# Mutations in a minibinder against GrdX

The target is the GrdX protein from Bacillota.

Target sequence: MIISNNKLVNENLSTHVEVLFSEMTLLETMEKARDLIHKGYILLTHPLSGSIKPNDTPYKSIALEKRLGPVDFQSMEIMEQSIARTRSLLEQRAVPDWPEECLEDFRAIDLDLIRNALRI

Starting binder sequence: NGYFAVTGKDGLNFVQLAEQIDGKNYEITVYHNGKKAAVFEVEADSDEDLEKKAEEVADKAVEELKAQ

Here is the predicted structure of the unmutated complex.
Amino acid sequence: MIISNNKLVNENLSTHVEVLFSEMTLLETMEKARDLIHKGYILLTHPLSGSIKPNDTPYKSIALEKRLGPVDFQSMEIMEQSIARTRSLLEQRAVPDWPEECLEDFRAIDLDLIRNALRI
Amino acid sequence: NGYFAVTGKDGLNFVQLAEQIDGKNYEITVYHNGKKAAVFEVEADSDEDLEKKAEEVADKAVEELKAQ
Repeated sequence: MIISNNKLVNENLSTHVEVLFSEMTLLETMEKARDLIHKGYILLTHPLSGSIKPNDTPYKSIALEKRLGPVDFQSMEIMEQSIARTRSLLEQRAVPDWPEECLEDFRAIDLDLIRNALRI
Repeated sequence: NGYFAVTGKDGLNFVQLAEQIDGKNYEITVYHNGKKAAVFEVEADSDEDLEKKAEEVADKAVEELKAQ
């Protein structure tokens, strides 16, 4: 399952995997992934993987897998550290007001990164 | 480990993403109009050198995009 605020991920990958898409902030996307981990999901991808910082791009996609059993503490630790880092970076600088042409590129990059990580 | 840059030159806006292939070798992908528009390979000895190489790639990308 992928949780994402990127419409291209929903449009291109919803036929391959379950996509939870919503028009939300990058930080809200990360917080919803944390809620899923509390419900027994395990991270398949690192929330801050890649070269693009969470205060440079407004887009985020995170892959998780549902597991039966207790909360996965490794996933929770990674997720909490990632949220804390994201908040710190956004306090230092907001995401720039990119022109739409650049936003298209950031959406394409986010799609490529999550697709490559899942090999789909 | 990698690098990204946003370029706005001569009415063109595009995003570069540099990703390490191995050792000192990087693949720089240029995204324009929501698509991969070009791919370059560069060798960089440091983060500062990678930034310099990415700037040179941006100049090449501008020329290629203008030629289309």

All structures and effects on binding described here are computed predictions, not laboratory measurements.

## The binder's sheet and the target helix

When G2D, E19F and N33I are applied to the starting design, our first reference, predicted binding weakens sharply. In the reference, binder G2 and E19 only graze target S51 and L113, respectively, while the backbone of binder N33 hydrogen-bonds to target D105. The variant has no reliable placement on the target, so the loss cannot be traced to one mutation. None is kept.

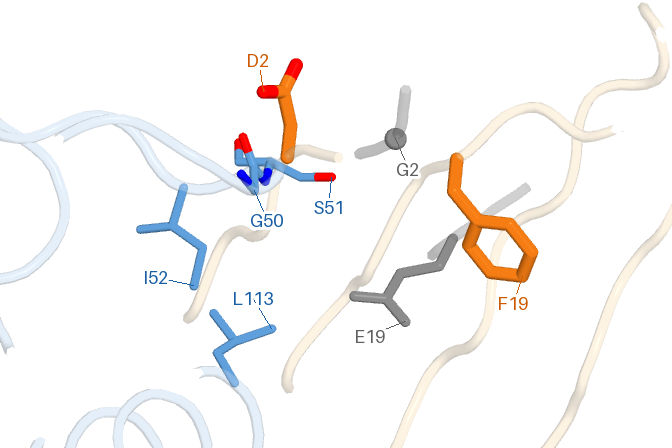
E19F and G2D laid onto the reference pose near target G50, S51, I52 and L113, with old side chains gray, new ones orange and target residues blue. Only one of the repeated predictions is pictured each time, with dashes for its possible hydrogen bonds; the text follows the consensus of the predictions, so the two can differ.

Mutant Y31K; predicted target binding is greatly diminished. Binder Y31, on strand 3, lies against target D105, A108 and I109 and hydrogen-bonds to D112. Lysine might seem suited to these acidic neighbours, yet no dependable complex emerges. A flexible, charged chain probably cannot replace the ring's packing and hydrogen bond, and Y31 stays.

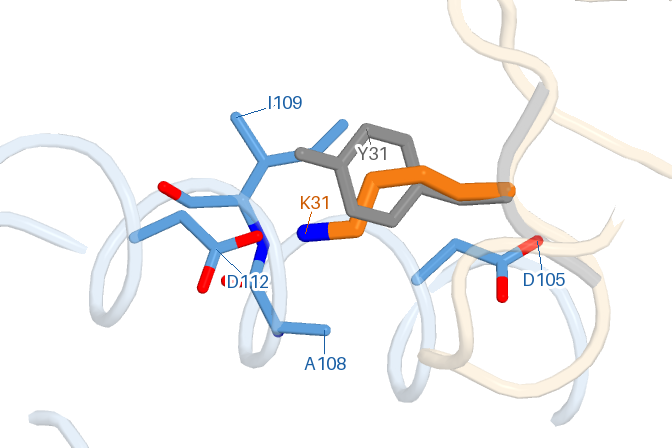
Y31K superimposed on the reference pose, with target D105, A108, I109 and D112.

Here Q16V and H32K are examined together, and modelled binding is enhanced. Binder Q16 has no lasting target contact, whereas V16 brushes target I109. Binder H32 makes a backbone hydrogen bond to target D105, whereas K32 lightly touches E101 and D105, acids that plausibly suit its positive charge.

The pose also shifts. Binder N1 gains a backbone hydrogen bond with target S51, and binder Y3 settles against target S49 and T57. Meanwhile, binder F4, V6 and N13 leave target F106, W98 and E101, respectively. Neither mutation can be credited alone, and both enter the new reference.

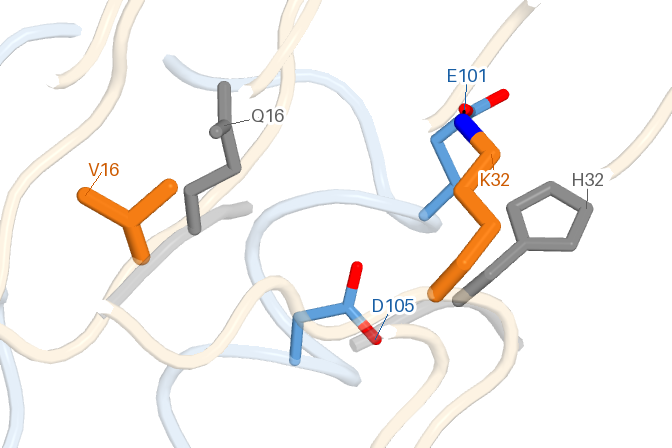
H32K and Q16V, shown with target E101 and D105.

Basically, Y31W pushes predicted binding downward. Tryptophan covers target A108, I109 and D112, but gives up tyrosine's contact with D105 and its hydrogen bond to D112. Farther off, binder D47 loses a hydrogen bond to target S51. An aromatic ring alone seems insufficient here, with the tyrosine hydroxyl likely contributing. The reference keeps Y31.

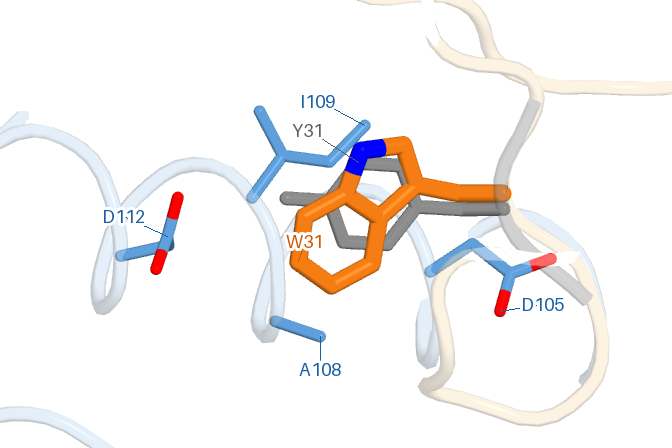
Y31W beside target D105, A108, I109 and D112.

As for V15F with V16L, the binder is predicted to end up binding far worse. Binder V15, on strand 2, nestles among target C102, D105, F106 and I109, while binder V16 only skims I109. The variant cannot be placed with confidence. Phenylalanine may overfill the space that valine occupies, although its effect is not separated from that of V16L. Both valines stay.

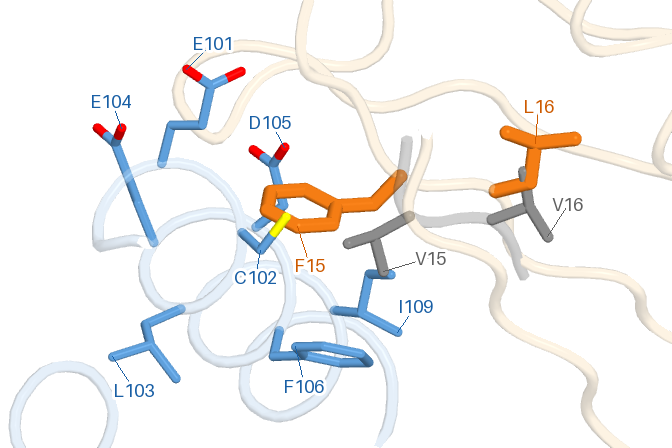
V15F and V16L laid onto the reference pose, with target residues including C102, D105, F106 and I109.

When E19K is applied, contact with the target should weaken, according to the prediction. Binder E19 just reaches target L113, and K19 has no steady partner. Binder Y3 also loses target S49, and binder D47 loses its hydrogen bond to target S51. The small local contact explains little, so the charge reversal may act indirectly. It is not kept.

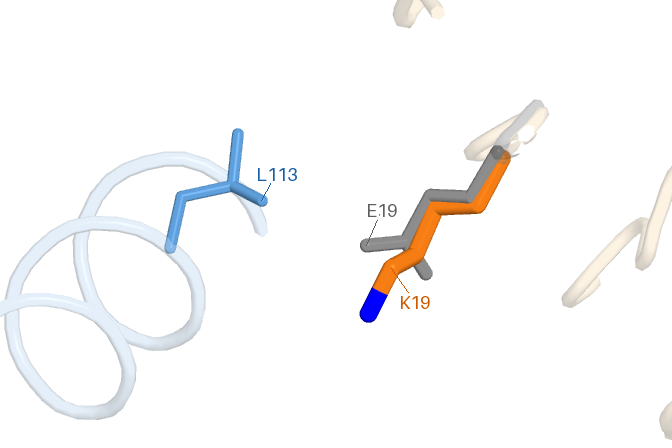
E19K, shown with target L113.

## Strand 1 and the target loops

Mutant F4Y with A5L; computed target binding is greatly diminished. In the reference, binder F4 rests against target I52, K53 and D56. Binder A5 touches target W98 and hydrogen-bonds through its backbone to D56. Enlarging both neighbours may crowd this stretch, but the variant gives no trustworthy pose in which to check. Both mutations are dropped.

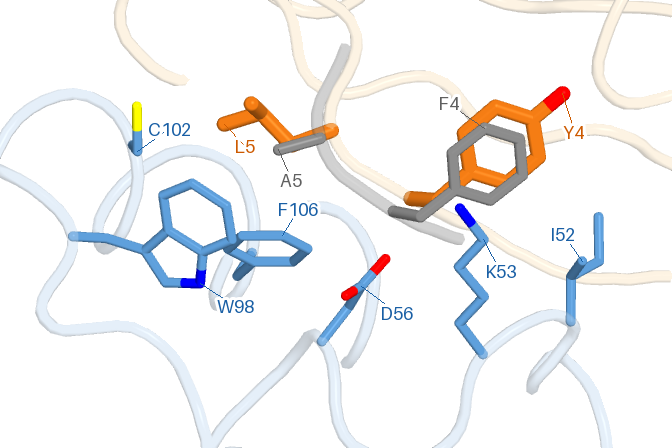
A5L and F4Y, with target I52, K53, D56, W98, C102 and F106.

Here A5L is examined with E19A and E51D, and predicted binding is diminished. None of the new residues holds a steady target contact. Binder position 5 loses target D56 and W98, and position 19 loses its light touch on L113. On binder helix 1, E51 lies against target I52 and forms a salt bridge with K53; aspartate keeps the charge but is perhaps too short to reach.

Binder Y31 gains packing against target D112, while binder Y3, F4 and D47 lose contacts with target S49, D56 and S51, respectively. A complex is still modelled, so A5L does not always abolish the pose. The reference is unchanged.

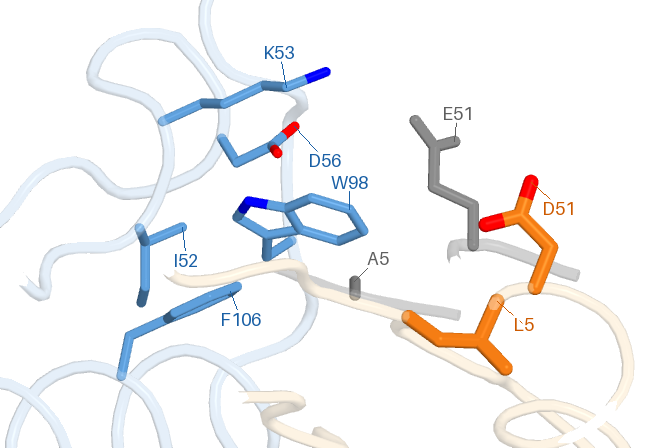
A5L and E51D, with target I52, K53, D56, W98 and F106.

## The loop after strand 3 and the N-terminus

Basically, N13M with G34Y pushes expected binding steeply downward. Binder N13 contacts target C102, and the backbone of binder G34 hydrogen-bonds to target D105. Glycine allows tight turns and close approach, which tyrosine might hinder. With two changes and no reliable pose, that remains an inference. Neither is carried forward.

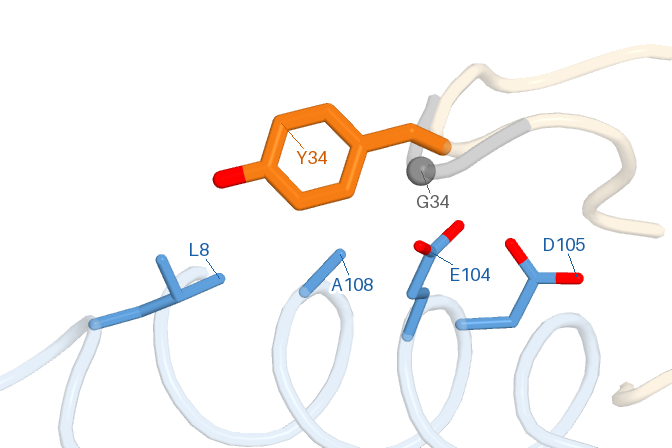
G34Y, shown with target L8, E104, D105 and A108.

As for N1T with G34I, modelled binding ends up far worse. Binder N1 makes backbone-to-backbone hydrogen bonds with target S51 and I52, so both mutations alter residues that engage the target through the main chain. New side chains can still disturb such bonds by changing local shape, but this variant's placement is too uncertain to tell. The reference stands.

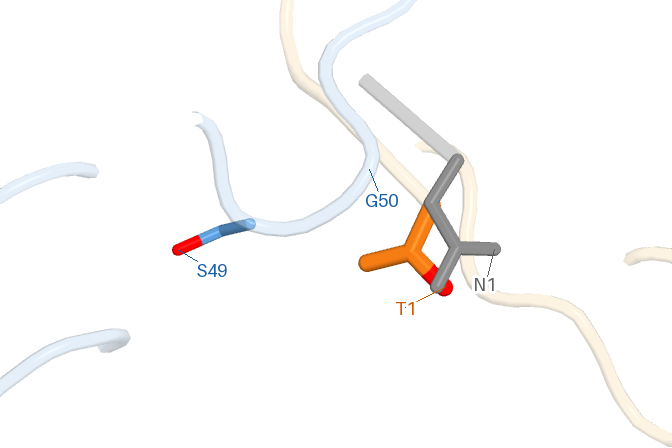
N1T, shown with target S49 and G50.

When N1D, G2A and K36L are applied, contact with the target is expected to weaken greatly. Next to the backbone bonds of binder N1, G2 grazes target S49, G50 and I52. Binder K36, on strand 4, just reaches target D112. The variant adds charge and bulk at the terminus and removes a positive charge near an acid. No credible pose shows which change matters, and all three are discarded.

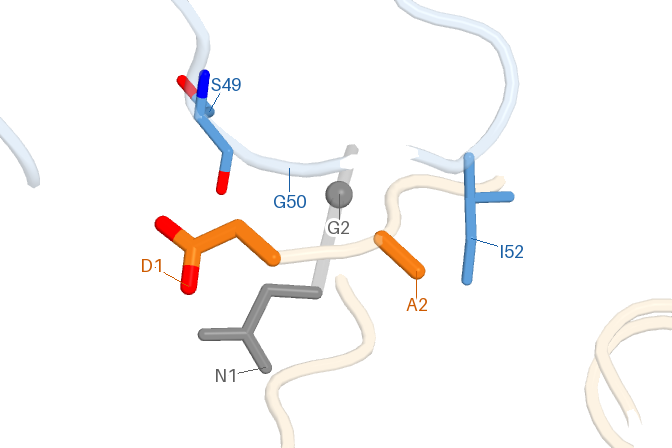
N1D and G2A superimposed on the reference pose, near target S49, G50 and I52.

Mutant G34S; predicted target binding is diminished. Serine preserves the backbone hydrogen bond to target D105, but the distant salt bridge between binder E51 and target K53 disappears. The local contacts do not explain the decline, though a small change in the loop might alter how the whole binder sits. G34 stays.

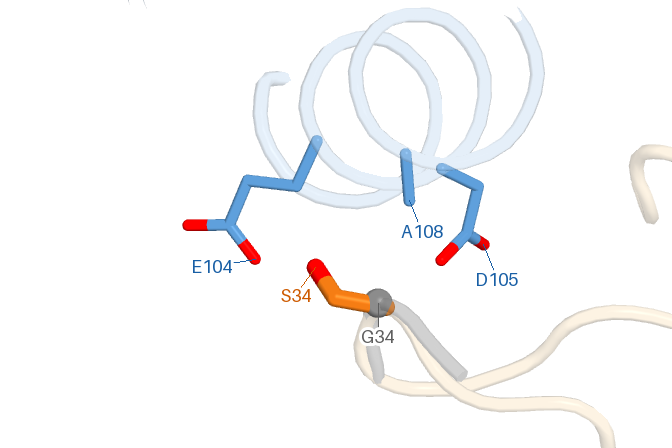
G34S beside target E104, D105 and A108.

Here A5L, V16K and G34K are examined, and computed binding is greatly diminished. They replace small binder residues that meet target D56 and W98 (A5), I109 (V16) and D105 (G34). The variant finds no well-defined position on the target. Added bulk or charge could be responsible, and none of the three is retained.

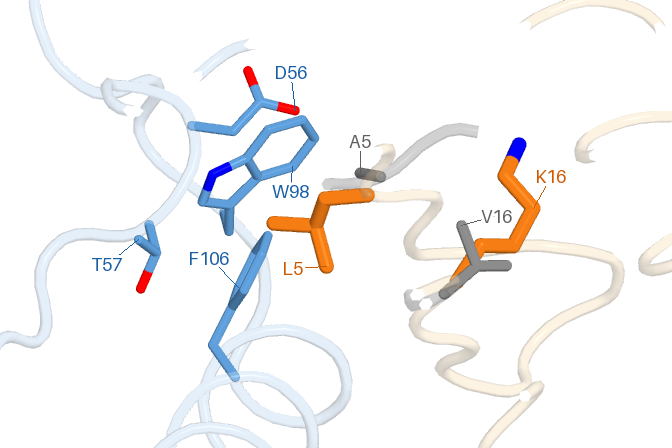
A5L and V16K laid onto the reference pose, with target D56, T57, W98 and F106.

## The target's nonpolar patch and its rim

Basically, Y3I pushes predicted binding upward. Binder Y3, on strand 1, contacts target S49, T57, F106, I109 and L113, and isoleucine keeps all of these except T57. It gains no new partner, so the benefit probably lies in fit: a compact, nonpolar side chain may suit the F106, I109 and L113 patch better than a large ring bearing a hydroxyl. Y3I joins the reference.

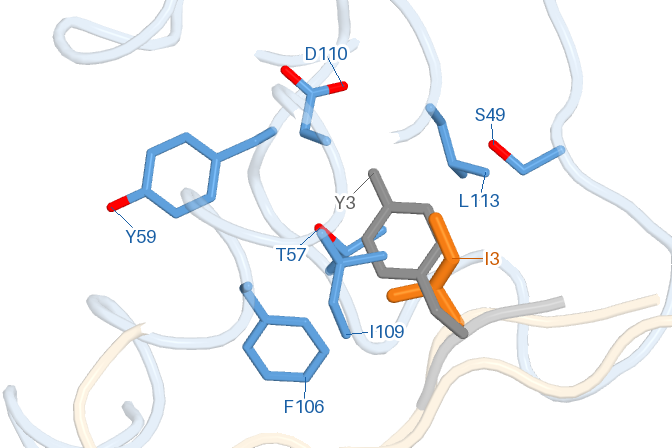
Y3I among target residues including S49, T57, F106, I109 and L113.

As for N1S with L17M, the binder ends up binding far worse in the prediction. Binder S1 keeps the backbone hydrogen bond with target S51 but loses the one with I52, and binder I3 leaves target S49. Binder M17 contacts target I109 and L113 just as leucine does. These modest changes do not fully explain so large a drop. Neither mutation is kept.

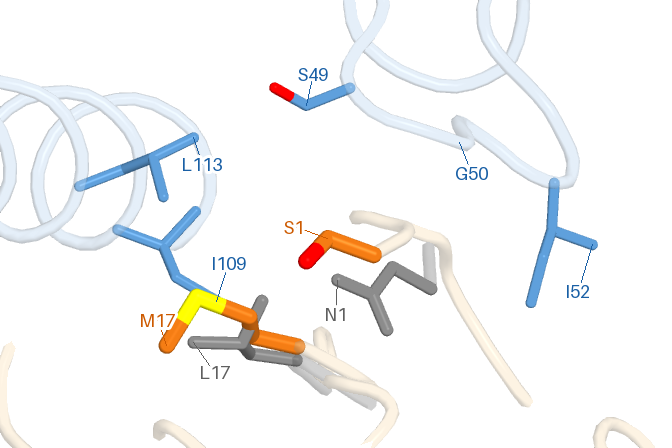
N1S and L17M, with target S49, G50, I52, I109 and L113.

When Y31W and G34I are applied, modelled binding weakens. Tryptophan again loses target D105 and the hydrogen bond to D112. Binder I34 keeps its backbone bond to target D105 and adds packing against E104 and A108, while binder K36 gains a salt bridge with target D112. However, binder I3 and L17 lose target S49 and I109, respectively. The loop can evidently hold a larger residue in this model, but the gains do not appear to repay the losses. The reference stands.

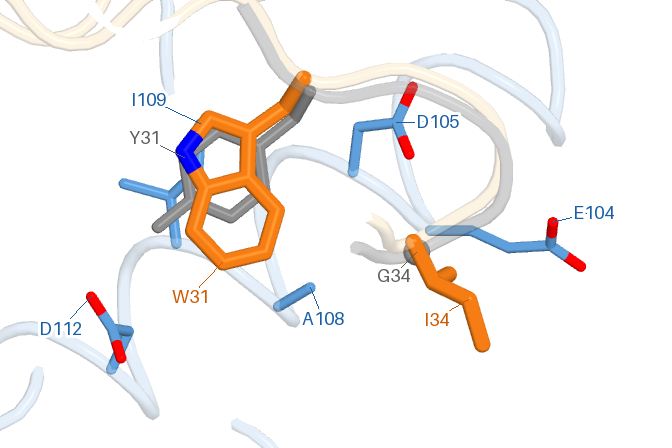
Y31W and G34I, with target E104, D105, A108, I109 and D112.

Mutant N1H with Y31I; expected target binding is greatly diminished. Binder H1 trades the backbone bonds with target S51 and I52 for one with G50, and leans on S49 and L113. Binder I31 retains target D105 and I109 but loses A108 and D112, including the hydrogen bond. Elsewhere, binder A5 gains target F106, while binder I3 and E51 lose target S49 and I52, respectively. Removing tyrosine probably contributes, given the other variants at position 31, but N1H may too. Both are dropped.

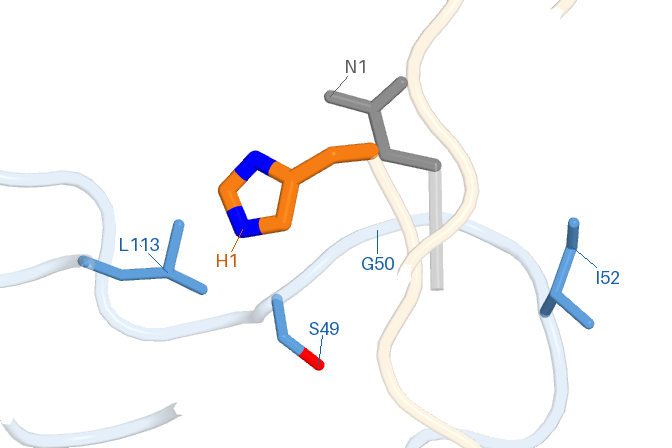
N1H beside target S49, G50, I52 and L113.

Here A5P, T7P and V42F are examined, and predicted binding is enhanced. Binder P5, which has no backbone NH, gives up alanine's hydrogen bond to target D56 but keeps W98 and adds F106. Binder T7 has no steady contact, whereas P7 rests against target W98 and P99. Proline rings often pack well against aromatic side chains and may also stiffen this strand. Binder position 42, on strand 4, has no steady target contact before or after.

Binder N13 now lies against target P99 and E101 and hydrogen-bonds to E101. Binder I3 loses target S49 and L113, and binder F4 loses target I52. The three mutations are not tested separately, and all are carried forward.

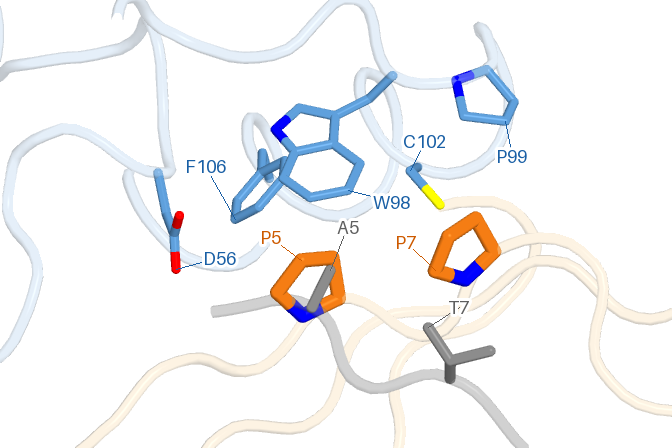
A5P and T7P, with target D56, W98, P99, C102 and F106.

## The whole interface

The best design carries Y3I, A5P, T7P, Q16V, H32K and V42F. It is predicted to bind far better than the starting design, and its interface is modelled with confidence.

Final binder sequence: NGIFPVPGKDGLNFVVLAEQIDGKNYEITVYKNGKKAAVFEFEADSDEDLEKKAEEVADKAVEELKAQ

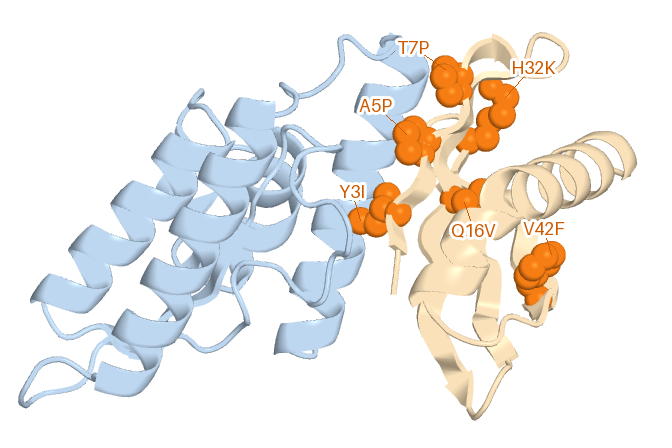
The whole final complex, with the target pale blue, the binder pale orange and side chains that differ from the start as orange spheres.

The predictions favor a binder sheet that covers the target's nonpolar surface with compact hydrophobic side chains. Binder I3, V15 and L17 together cover target C102, F106, I109 and L113, while binder P5 and P7 extend the coverage to target W98 and P99. At binder position 31, tyrosine is preferred, combining packing along the target helix with a hydrogen bond to target D112.

Around this core, the favored design meets the target's charged residues with polar partners. Binder N13 and K32 engage target E101, the backbone of binder N33 and G34 holds target D105, and binder E51 pairs with target K53, near where binder D47 rests on target I52.

The predictions argue most directly against lysine or tryptophan at binder position 31, serine at 34 and lysine at 19. Replacing binder N1, enlarging F4 or V15, placing leucine at 5, putting a large residue at 34 and shortening E51 also look unfavorable, though these changes appear only in combination with others. Overall, the predictions favor close nonpolar fit with the hydrogen bonds to target D105 and D112 preserved.